Mutations in a minibinder against a FeoA-like domain protein

The target is a ferrous iron transporter FeoA-like domain-containing protein from Comamonadaceae: MLTNLNQATVRQWHRIAAHSAHHPRLLELGFLPLENVRVLQRSWFKTGALVVQVGDAVFGLRPDEAVQIEVHPHHEALAEPIAA

The starting design is a 94-residue minibinder: SGVEIESFEIRYNPETGLVIVKLLLRDLKTGELRLFIIPLLVLAKKISEKIKEQIKEAIKKAIKSWPGATEEDADRIAGFIADVIKELIEEAHQ

Modelled complex:
């Protein structure tokens, strides 16, 4: 399921979609295709800013930045089918 | 008056222990922005409350170099950033 970082489940790892069309500034910060990301905290500031981890870096992102970043949940918990 | 976080970036190198905090603060009265770049060396893999307090104090001292930043604001912001640093470091080593 494709979603965006602003709607991502808090503290759950996601992966940036291969063809996410977010602003080049965010690419320069490290929000690269297929990179692992997660939201550590929501709504810390009055404007609903998010605390976001990508790799070994953490950023404060505005909601209008986070919505640009398309992500997949790591629910490909590939181990589930094996348990069958 | 007071100051608030406009944006921030924290990077951690688990091989060297180097933490770089880039903190952009806005003076709510004047609208003025100021960037703080705070390098820290944190060799511990598990962050005790004592180490977290040392991290917080280093950040707070940097923020307080700006006359527009009150003790209350500097303490609040430094505490928040120190908490994030602790989580980032411990996650890297779990």
């Amino acid at each position: 399921m494709l979603t965006n970082l602003n709607q991502a489940t808090v503290r759950q790892w996601h992966r940036i979609a291969a063809h996410s069309a977010h602003h080049p500034r965010l690419l320069e910060l490290g929000f690269l295709p297929l990179e692992n990301v997660r939201v550590l905290q929501r709504s810390w500031f009055k404007t609903g800013a998010l605390v976001v981890q990508v790799g070994d870096a953490v950023f404060g992102l505005r909601p209008d930045e986070a919505v640009q970043i398309e992500v997949h949940p790591h629910h490909e918990a590939l181990a589930e089918p094996i348990a069958a | 008056s007071g100051v608030e976080i406009e944006s921030f970036e924290i990077r951690y190198n688990p091989e060297t222990g180097l933490v770089i905090v880039k903190l952009l603060l806005r003076d709510l009265k004047t609208g003025e922005l100021r960037l703080f770049i705070i390098p820290l060396l944190v060799l511990a893999k598990k962050i005790s409350e004592k180490i977290k307090e040392q991290i917080k104090e280093a950040i707070k001292k940097a923020i307080k170099s700006w006359p527009g930043a009150t003790e209350e604001d500097a303490d609040r912001i430094a505490g928040f950033i120190a908490d994030v640093i602790k989580e980032l470091i411990e996650e890297a080593h779990q």

The binder's first strand pairs with the target backbone at D56, V58 and G60. Its second helix covers the adjoining target surface, which runs from hydrophobic W44, V51 and V58 to basic R11 and R38. All structures and binding effects described here are computed rather than measured. Mutations are always in the binder, and each variant is compared with the template, the best design so far.

(1) V84→I alters a second-helix residue that rests on target V58. The variant is predicted to bind more tightly and becomes the template. I84 keeps the same partner, and its extra methylene probably fills the space over this hydrophobic strand more completely.

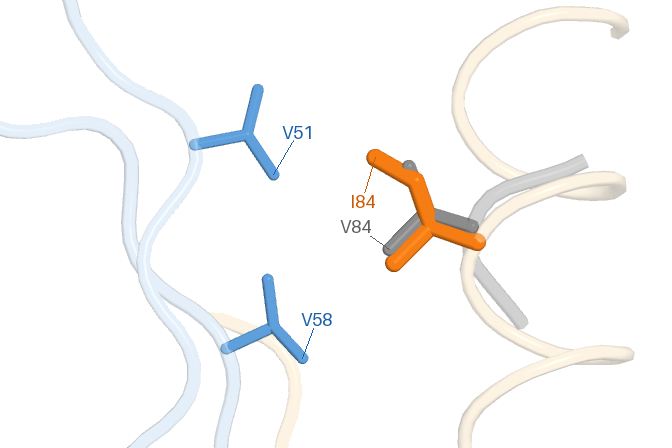
V84→I beside target V51 and V58, with the old side chain gray, the new one orange and target residues blue. Throughout, dashed lines are the polar contacts of just the one model drawn; some don't hold up in repeat predictions, and the text doesn't count them.

(2) F8→W, Y12→K and F80→W are made together. F8 lies against target W44, V51 and V58 through G60, Y12 pairs with the target backbone at D56, and F80 touches target W44, F45 and V51. Predicted binding strength shrinks greatly. No reliable bound structure emerges. Two larger rings may crowd the same patch, although no mutation is isolated.

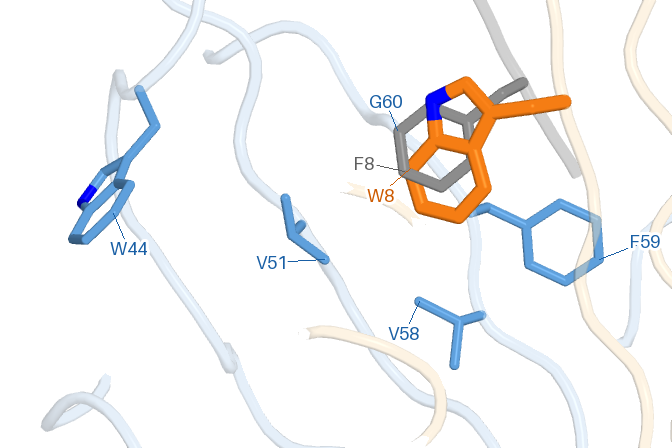
F8→W with target W44, V51, V58, F59 and G60.

(3) F8→V accompanies R76→V and E91→Q. F8 sits on the hydrophobic patch, R76 grazes target F45, and E91 touches target W13 and forms a salt bridge with target R38. The modelled bond with the target is much weaker than the template's. The binder cannot be placed with confidence. Valine may be too small to replace the ring at position 8, but the other mutations could contribute.

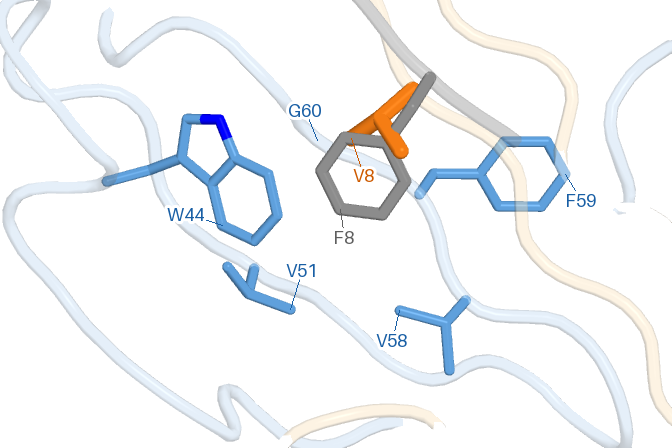
F8→V with target W44, V51, V58, F59 and G60.

(4) E9→D, I10→R and E91→R alter residues that respectively touch target F59, pair with the target backbone at V58, and bridge to target R38. Predicted affinity goes down sharply. The bound arrangement is uncertain, so any explanation is tentative. Arginine at 91 could repel target R38, while arginine at 10 could disturb packing around the pairing strand.

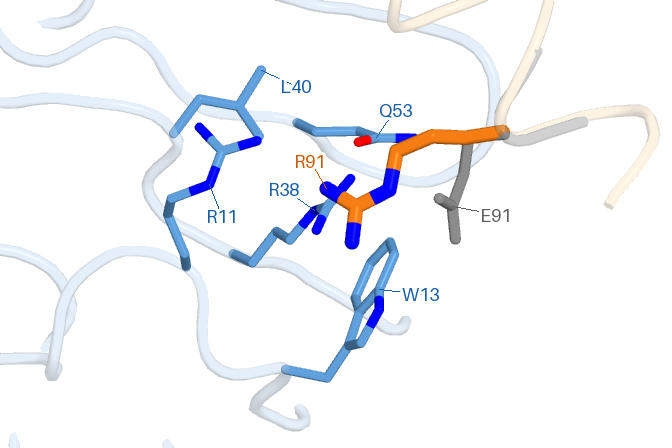
E91→R, laid onto the template's pose, with target R11, W13, R38, L40 and Q53.

(5) This variant combines F8→Y on the hydrophobic patch with E87→L and L88→P. E87 forms salt bridges with target R11 and R38, and L88 contacts target Q53, D56 and V58. Computed binding declines steeply, leaving no dependable model of the complex. Proline may distort the helix, but the loss of charge or the added hydroxyl could also be responsible.

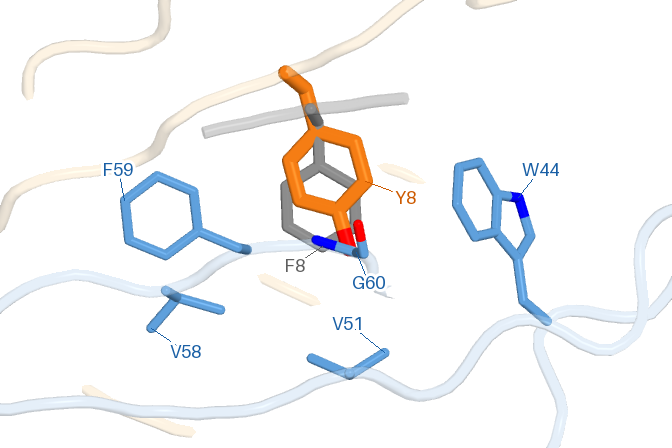
F8→Y with target W44, V51, V58, F59 and G60.

(6) E87→L alone replaces the glutamate that engages target R11 and R38. The variant is predicted to bind far more loosely. L87 touches target L40, and binder R11 gains a salt bridge with target D56, while binder P14 and L88 lose contact with that aspartate. Hydrophobic packing appears to be a poor substitute for a carboxylate beside these arginines.

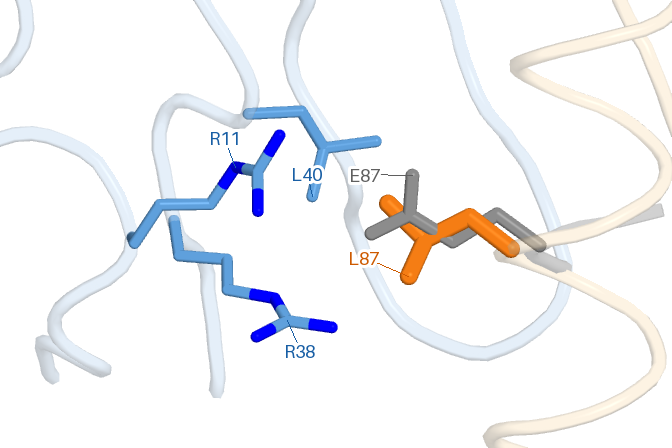
E87→L with target R11, R38 and L40.

(7) I5→K changes a first-strand residue that lies against target W44 and F45. Predicted binding strength falls substantially. K5 makes no lasting contact with the target. The aromatic loop probably needs a nonpolar partner, whereas a flexible, charged lysine is better accommodated in water.

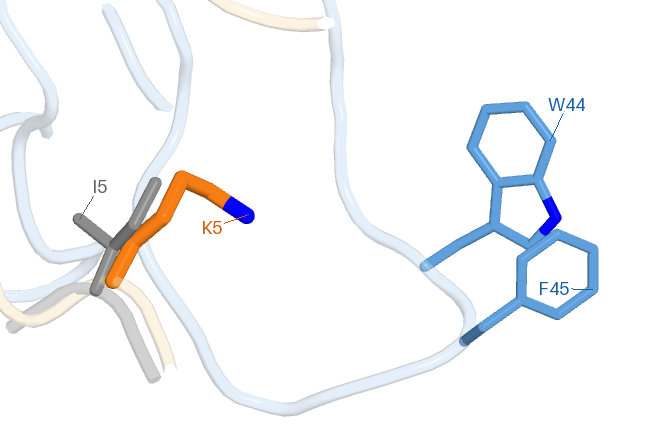
I5→K with target W44 and F45.

(8) Y12→R, G68→P and E91→S are combined. Y12 pairs with the target backbone at D56, G68 lies in a loop without stable target contact, and E91 engages target W13 and R38. The modelled bond is stronger, and all three mutations enter the template. R12 preserves the backbone pairing, P68 stays clear of the target, and S91 instead hydrogen-bonds to target Q53. That bond, a positive charge near target D56, or a stiffer loop could each help. The salt bridge from position 91 is dispensable in this combination.

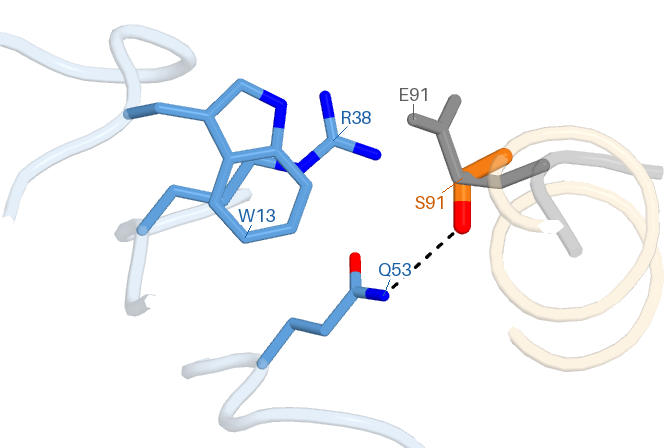
E91→S with target W13, R38 and Q53.

(9) R11→Q replaces the binder arginine that touches target A57 and hydrogen-bonds to the backbone of target L29. Computed affinity goes down. Q11 retains the packing but loses the hydrogen bond, plausibly because glutamine is too short to reach.

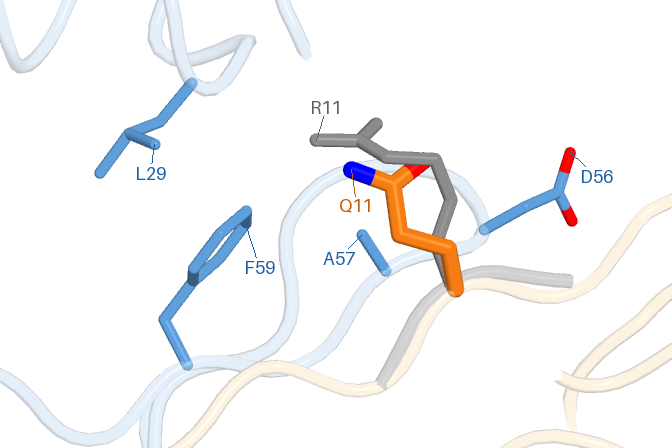
Binder R11→Q with target L29, D56, A57 and F59.

(10) S7→D, I37→V and E57→Q alter the first strand, third strand and first helix, at positions with no persistent target contact. Predicted binding holds roughly steady, and the template is retained. D7 only brushes target G60 and the others remain off the interface, consistent with the lack of effect.

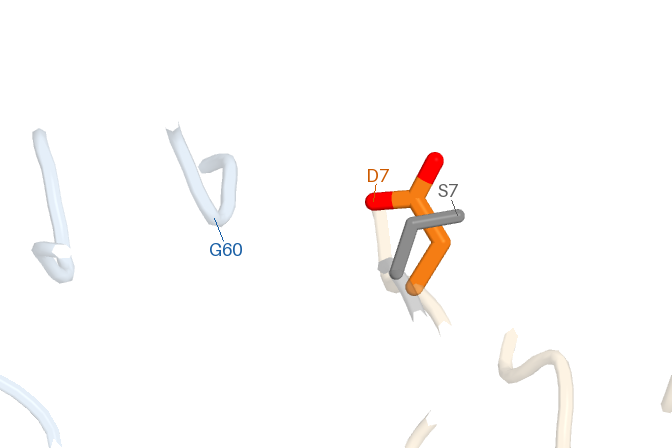
S7→D with target G60.

(11) E9→W, F80→S and L88→Y replace residues that contact, in turn, target F59, target W44 and V51, and target Q53, D56 and V58. The variant is expected to bind far more loosely than the template. Its position on the target is unresolved. Serine may leave the hydrophobic patch uncovered, and the new rings may fit poorly, but these effects cannot be separated.

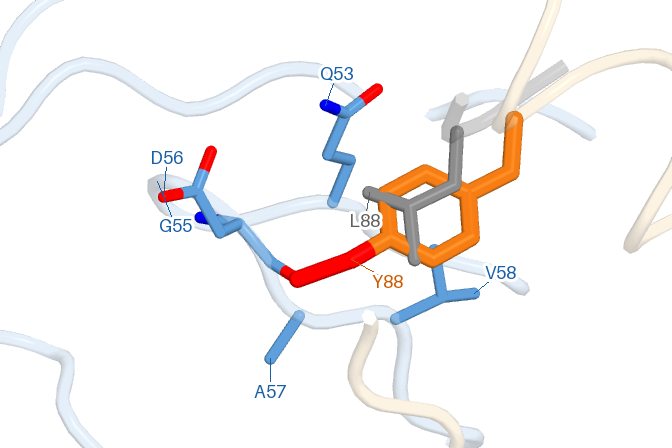
L88→Y with target Q53, G55, D56, A57 and V58.

(12) S7→D and E57→Q recur with K46→R, in a binder loop. None of the original residues touches the target steadily. Predicted binding strength persists at about the same level, and the template is unchanged. D7 again grazes target G60, while R46 and Q57 make no stable contact, so the interface is probably little affected.

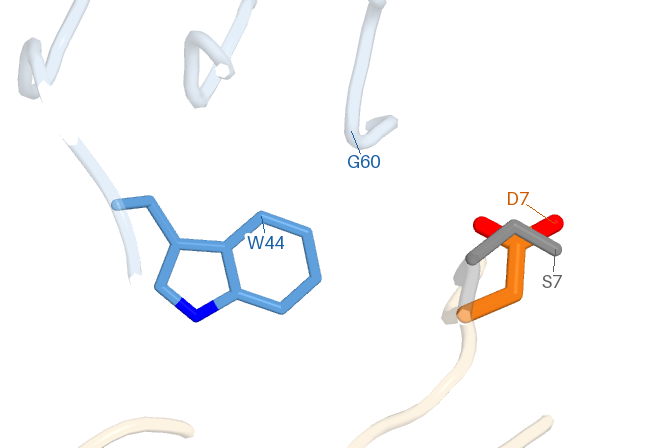
S7→D with target W44 and G60.

(13) L88→A shortens the leucine lying against target Q53, D56 and V58. The modelled bond is much weaker. A88 only skims target R38, Q53 and V58, and binder S91 loses its hydrogen bond to target Q53. Leucine's bulk seems both to cover this surface and to seat the end of the helix.

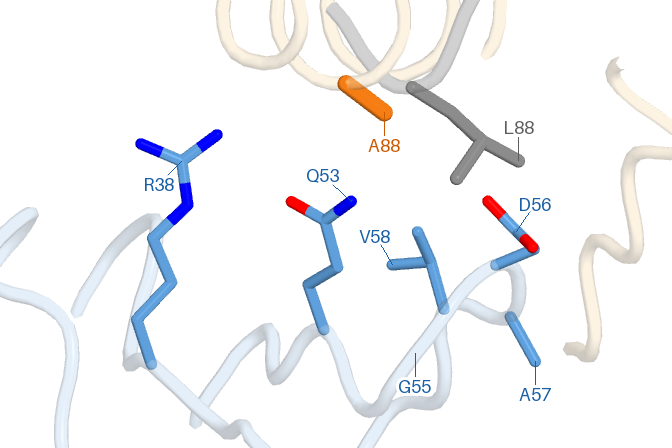
L88→A with target R38, Q53, G55, D56, A57 and V58.

(14) E9→K, I10→V and E87→R alter the packing partner of target F59, the backbone partner of target V58, and the acid facing target R11 and R38. Computed affinity drops markedly. K9 and V10 preserve their contacts, but R87 trades the salt bridges for hydrogen bonds to target Q41 and the backbone of target L40. Binder R11 also releases target L29. The charge reversal at 87 is a likely contributor, in line with variant 6, although it is not isolated.

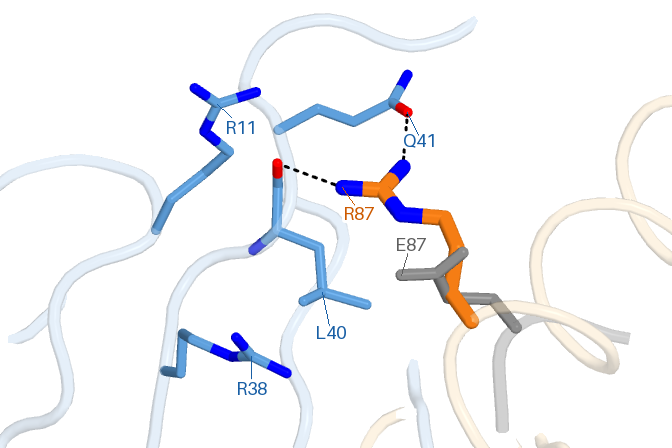
E87→R with target R11, R38, L40 and Q41.

(15) F8→Y alone adds a hydroxyl to the ring that touches target W44, V51 and V58 through G60. Predicted binding declines. Y8 still contacts target V58 through G60, but loses target W44 and V51 and the backbone hydrogen bond to G60. Binder I5 also parts from target W44. The hydroxyl probably suits this nonpolar pocket poorly and displaces the strand.

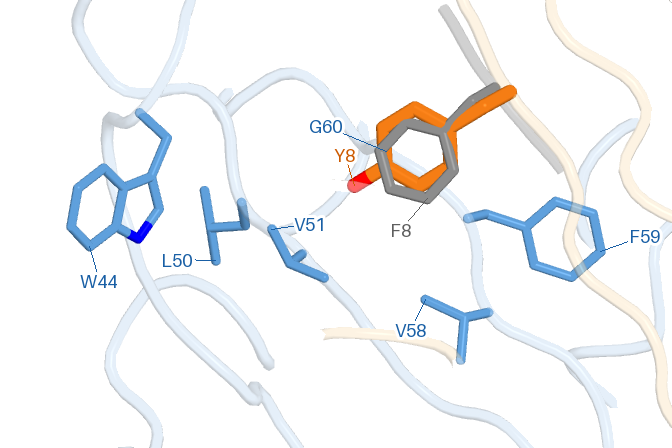
F8→Y with target W44, L50, V51, V58, F59 and G60.

(16) F8→W, E9→L and R12→Q all fall on the pairing strand, where the old residues meet the hydrophobic patch, target F59 and the target backbone at D56, respectively. The variant is predicted to be a far looser binder, and no convincing complex forms. Tryptophan at 8, shared with variant 2, may be too large, but it is not tested alone.

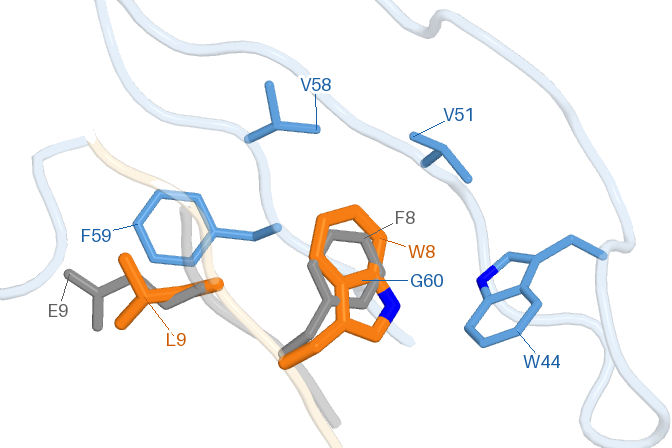
F8→W and E9→L with target W44, V51, V58, F59 and G60.

(17) E9→D, E87→R and L88→S change the residues facing target F59, target R11 and R38, and target Q53, D56 and V58. Modelled binding strength shrinks severely. D9 still touches target F59, now joined by binder R11. R87 hydrogen-bonds to target Q41 but sits near the like charge of target R11, and S88 makes a backbone hydrogen bond to target Q53. Binder F80 loses target V51, and binder S91 loses target Q53. Repulsion and reduced packing probably outweigh the new contacts.

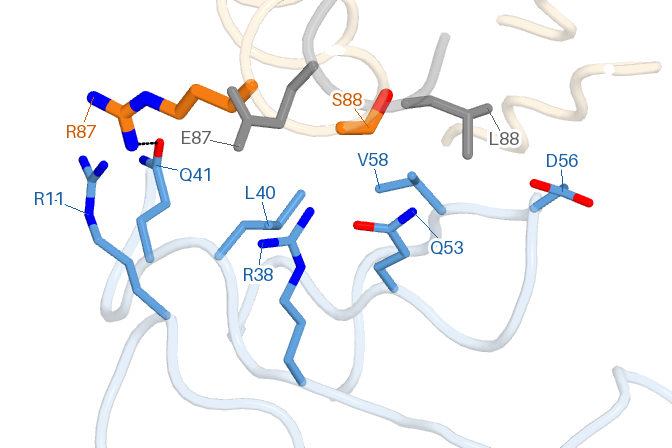
L88→S and E87→R with target R11, R38, L40, Q41, Q53, D56 and V58.

(18) S7→D is combined with Q54→E in the first helix and I85→V in the second. None of these positions has a steady target contact. The predicted bond is stronger, and the variant becomes the template. D7 grazes target G60, E54 and V85 stay off the interface, and binder L88 loses contact with target Q53. These contacts do not explain the gain. S7→D also appears in the neutral variants 10 and 12, so it may not suffice alone.

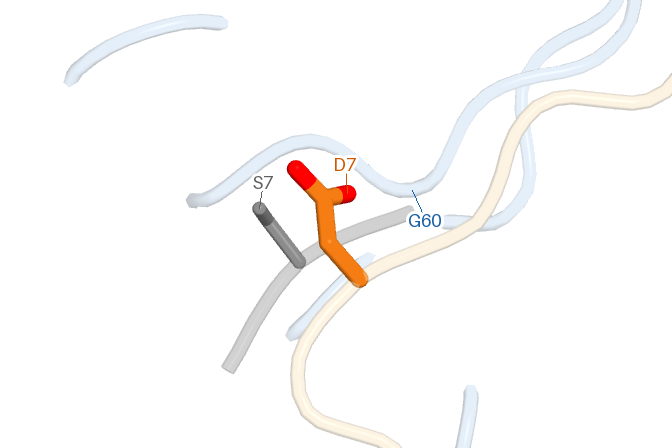
S7→D with target G60.

(19) R76→F, L88→K and S91→A are made together. R76 has no stable target contact, L88 rests on target D56 and V58, and S91 hydrogen-bonds to target Q53. Computed affinity goes down greatly, and no trustworthy bound structure results. A charge beside target V58 and removal of the serine hydroxyl are both plausible causes.

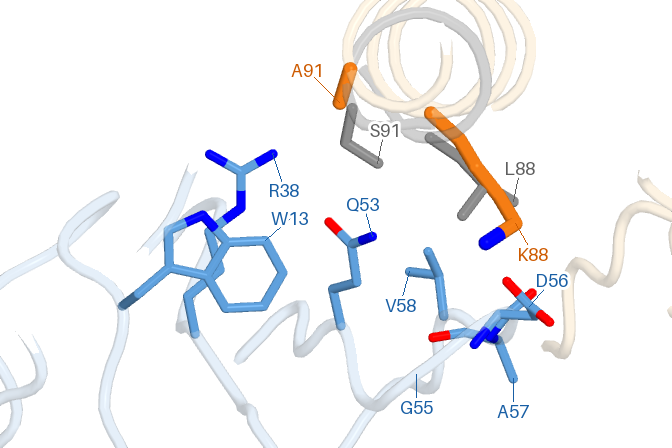
L88→K and S91→A with target W13, R38, Q53, G55, D56, A57 and V58.

The best design overall is variant 18: SGVEIEDFEIRRNPETGLVIVKLLLRDLKTGELRLFIIPLLVLAKKISEKIKEEIKEAIKKAIKSWPPATEEDADRIAGFIADIVKELIESAHQ

It carries S7→D, Y12→R, Q54→E, G68→P, V84→I, I85→V and E91→S. Its interface is modelled with confidence, and it is predicted to bind far better than the starting design.

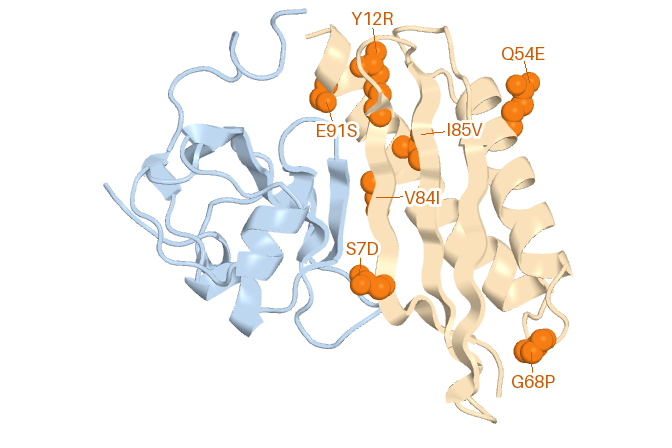
The final complex, with the target pale blue, the binder pale orange and side chains that differ from the start shown as orange spheres.

The predictions favor a binder whose strand pairs with the target backbone at V58 and D56, through positions 10 and 12, and whose nonpolar side chains cover target W44, F45, V51 and V58. Binder I5, F8, F80, I84 and L88 supply that cover. Single mutations support isoleucine over lysine at 5, phenylalanine over tyrosine at 8, isoleucine over valine at 84, and leucine over alanine at 88. The case for F80 rests on its contacts and on combined mutations.

At the polar edge, the predictions favor glutamate at 87, facing target R11, and arginine over glutamine at binder position 11, although that arginine's bond to target L29 is absent from the final model. Serine at 91 can hydrogen-bond to target Q53, but its own contribution is unresolved. The changes to avoid are removing or reversing the charge at 87, shrinking L88, and placing polar or charged groups against the hydrophobic patch.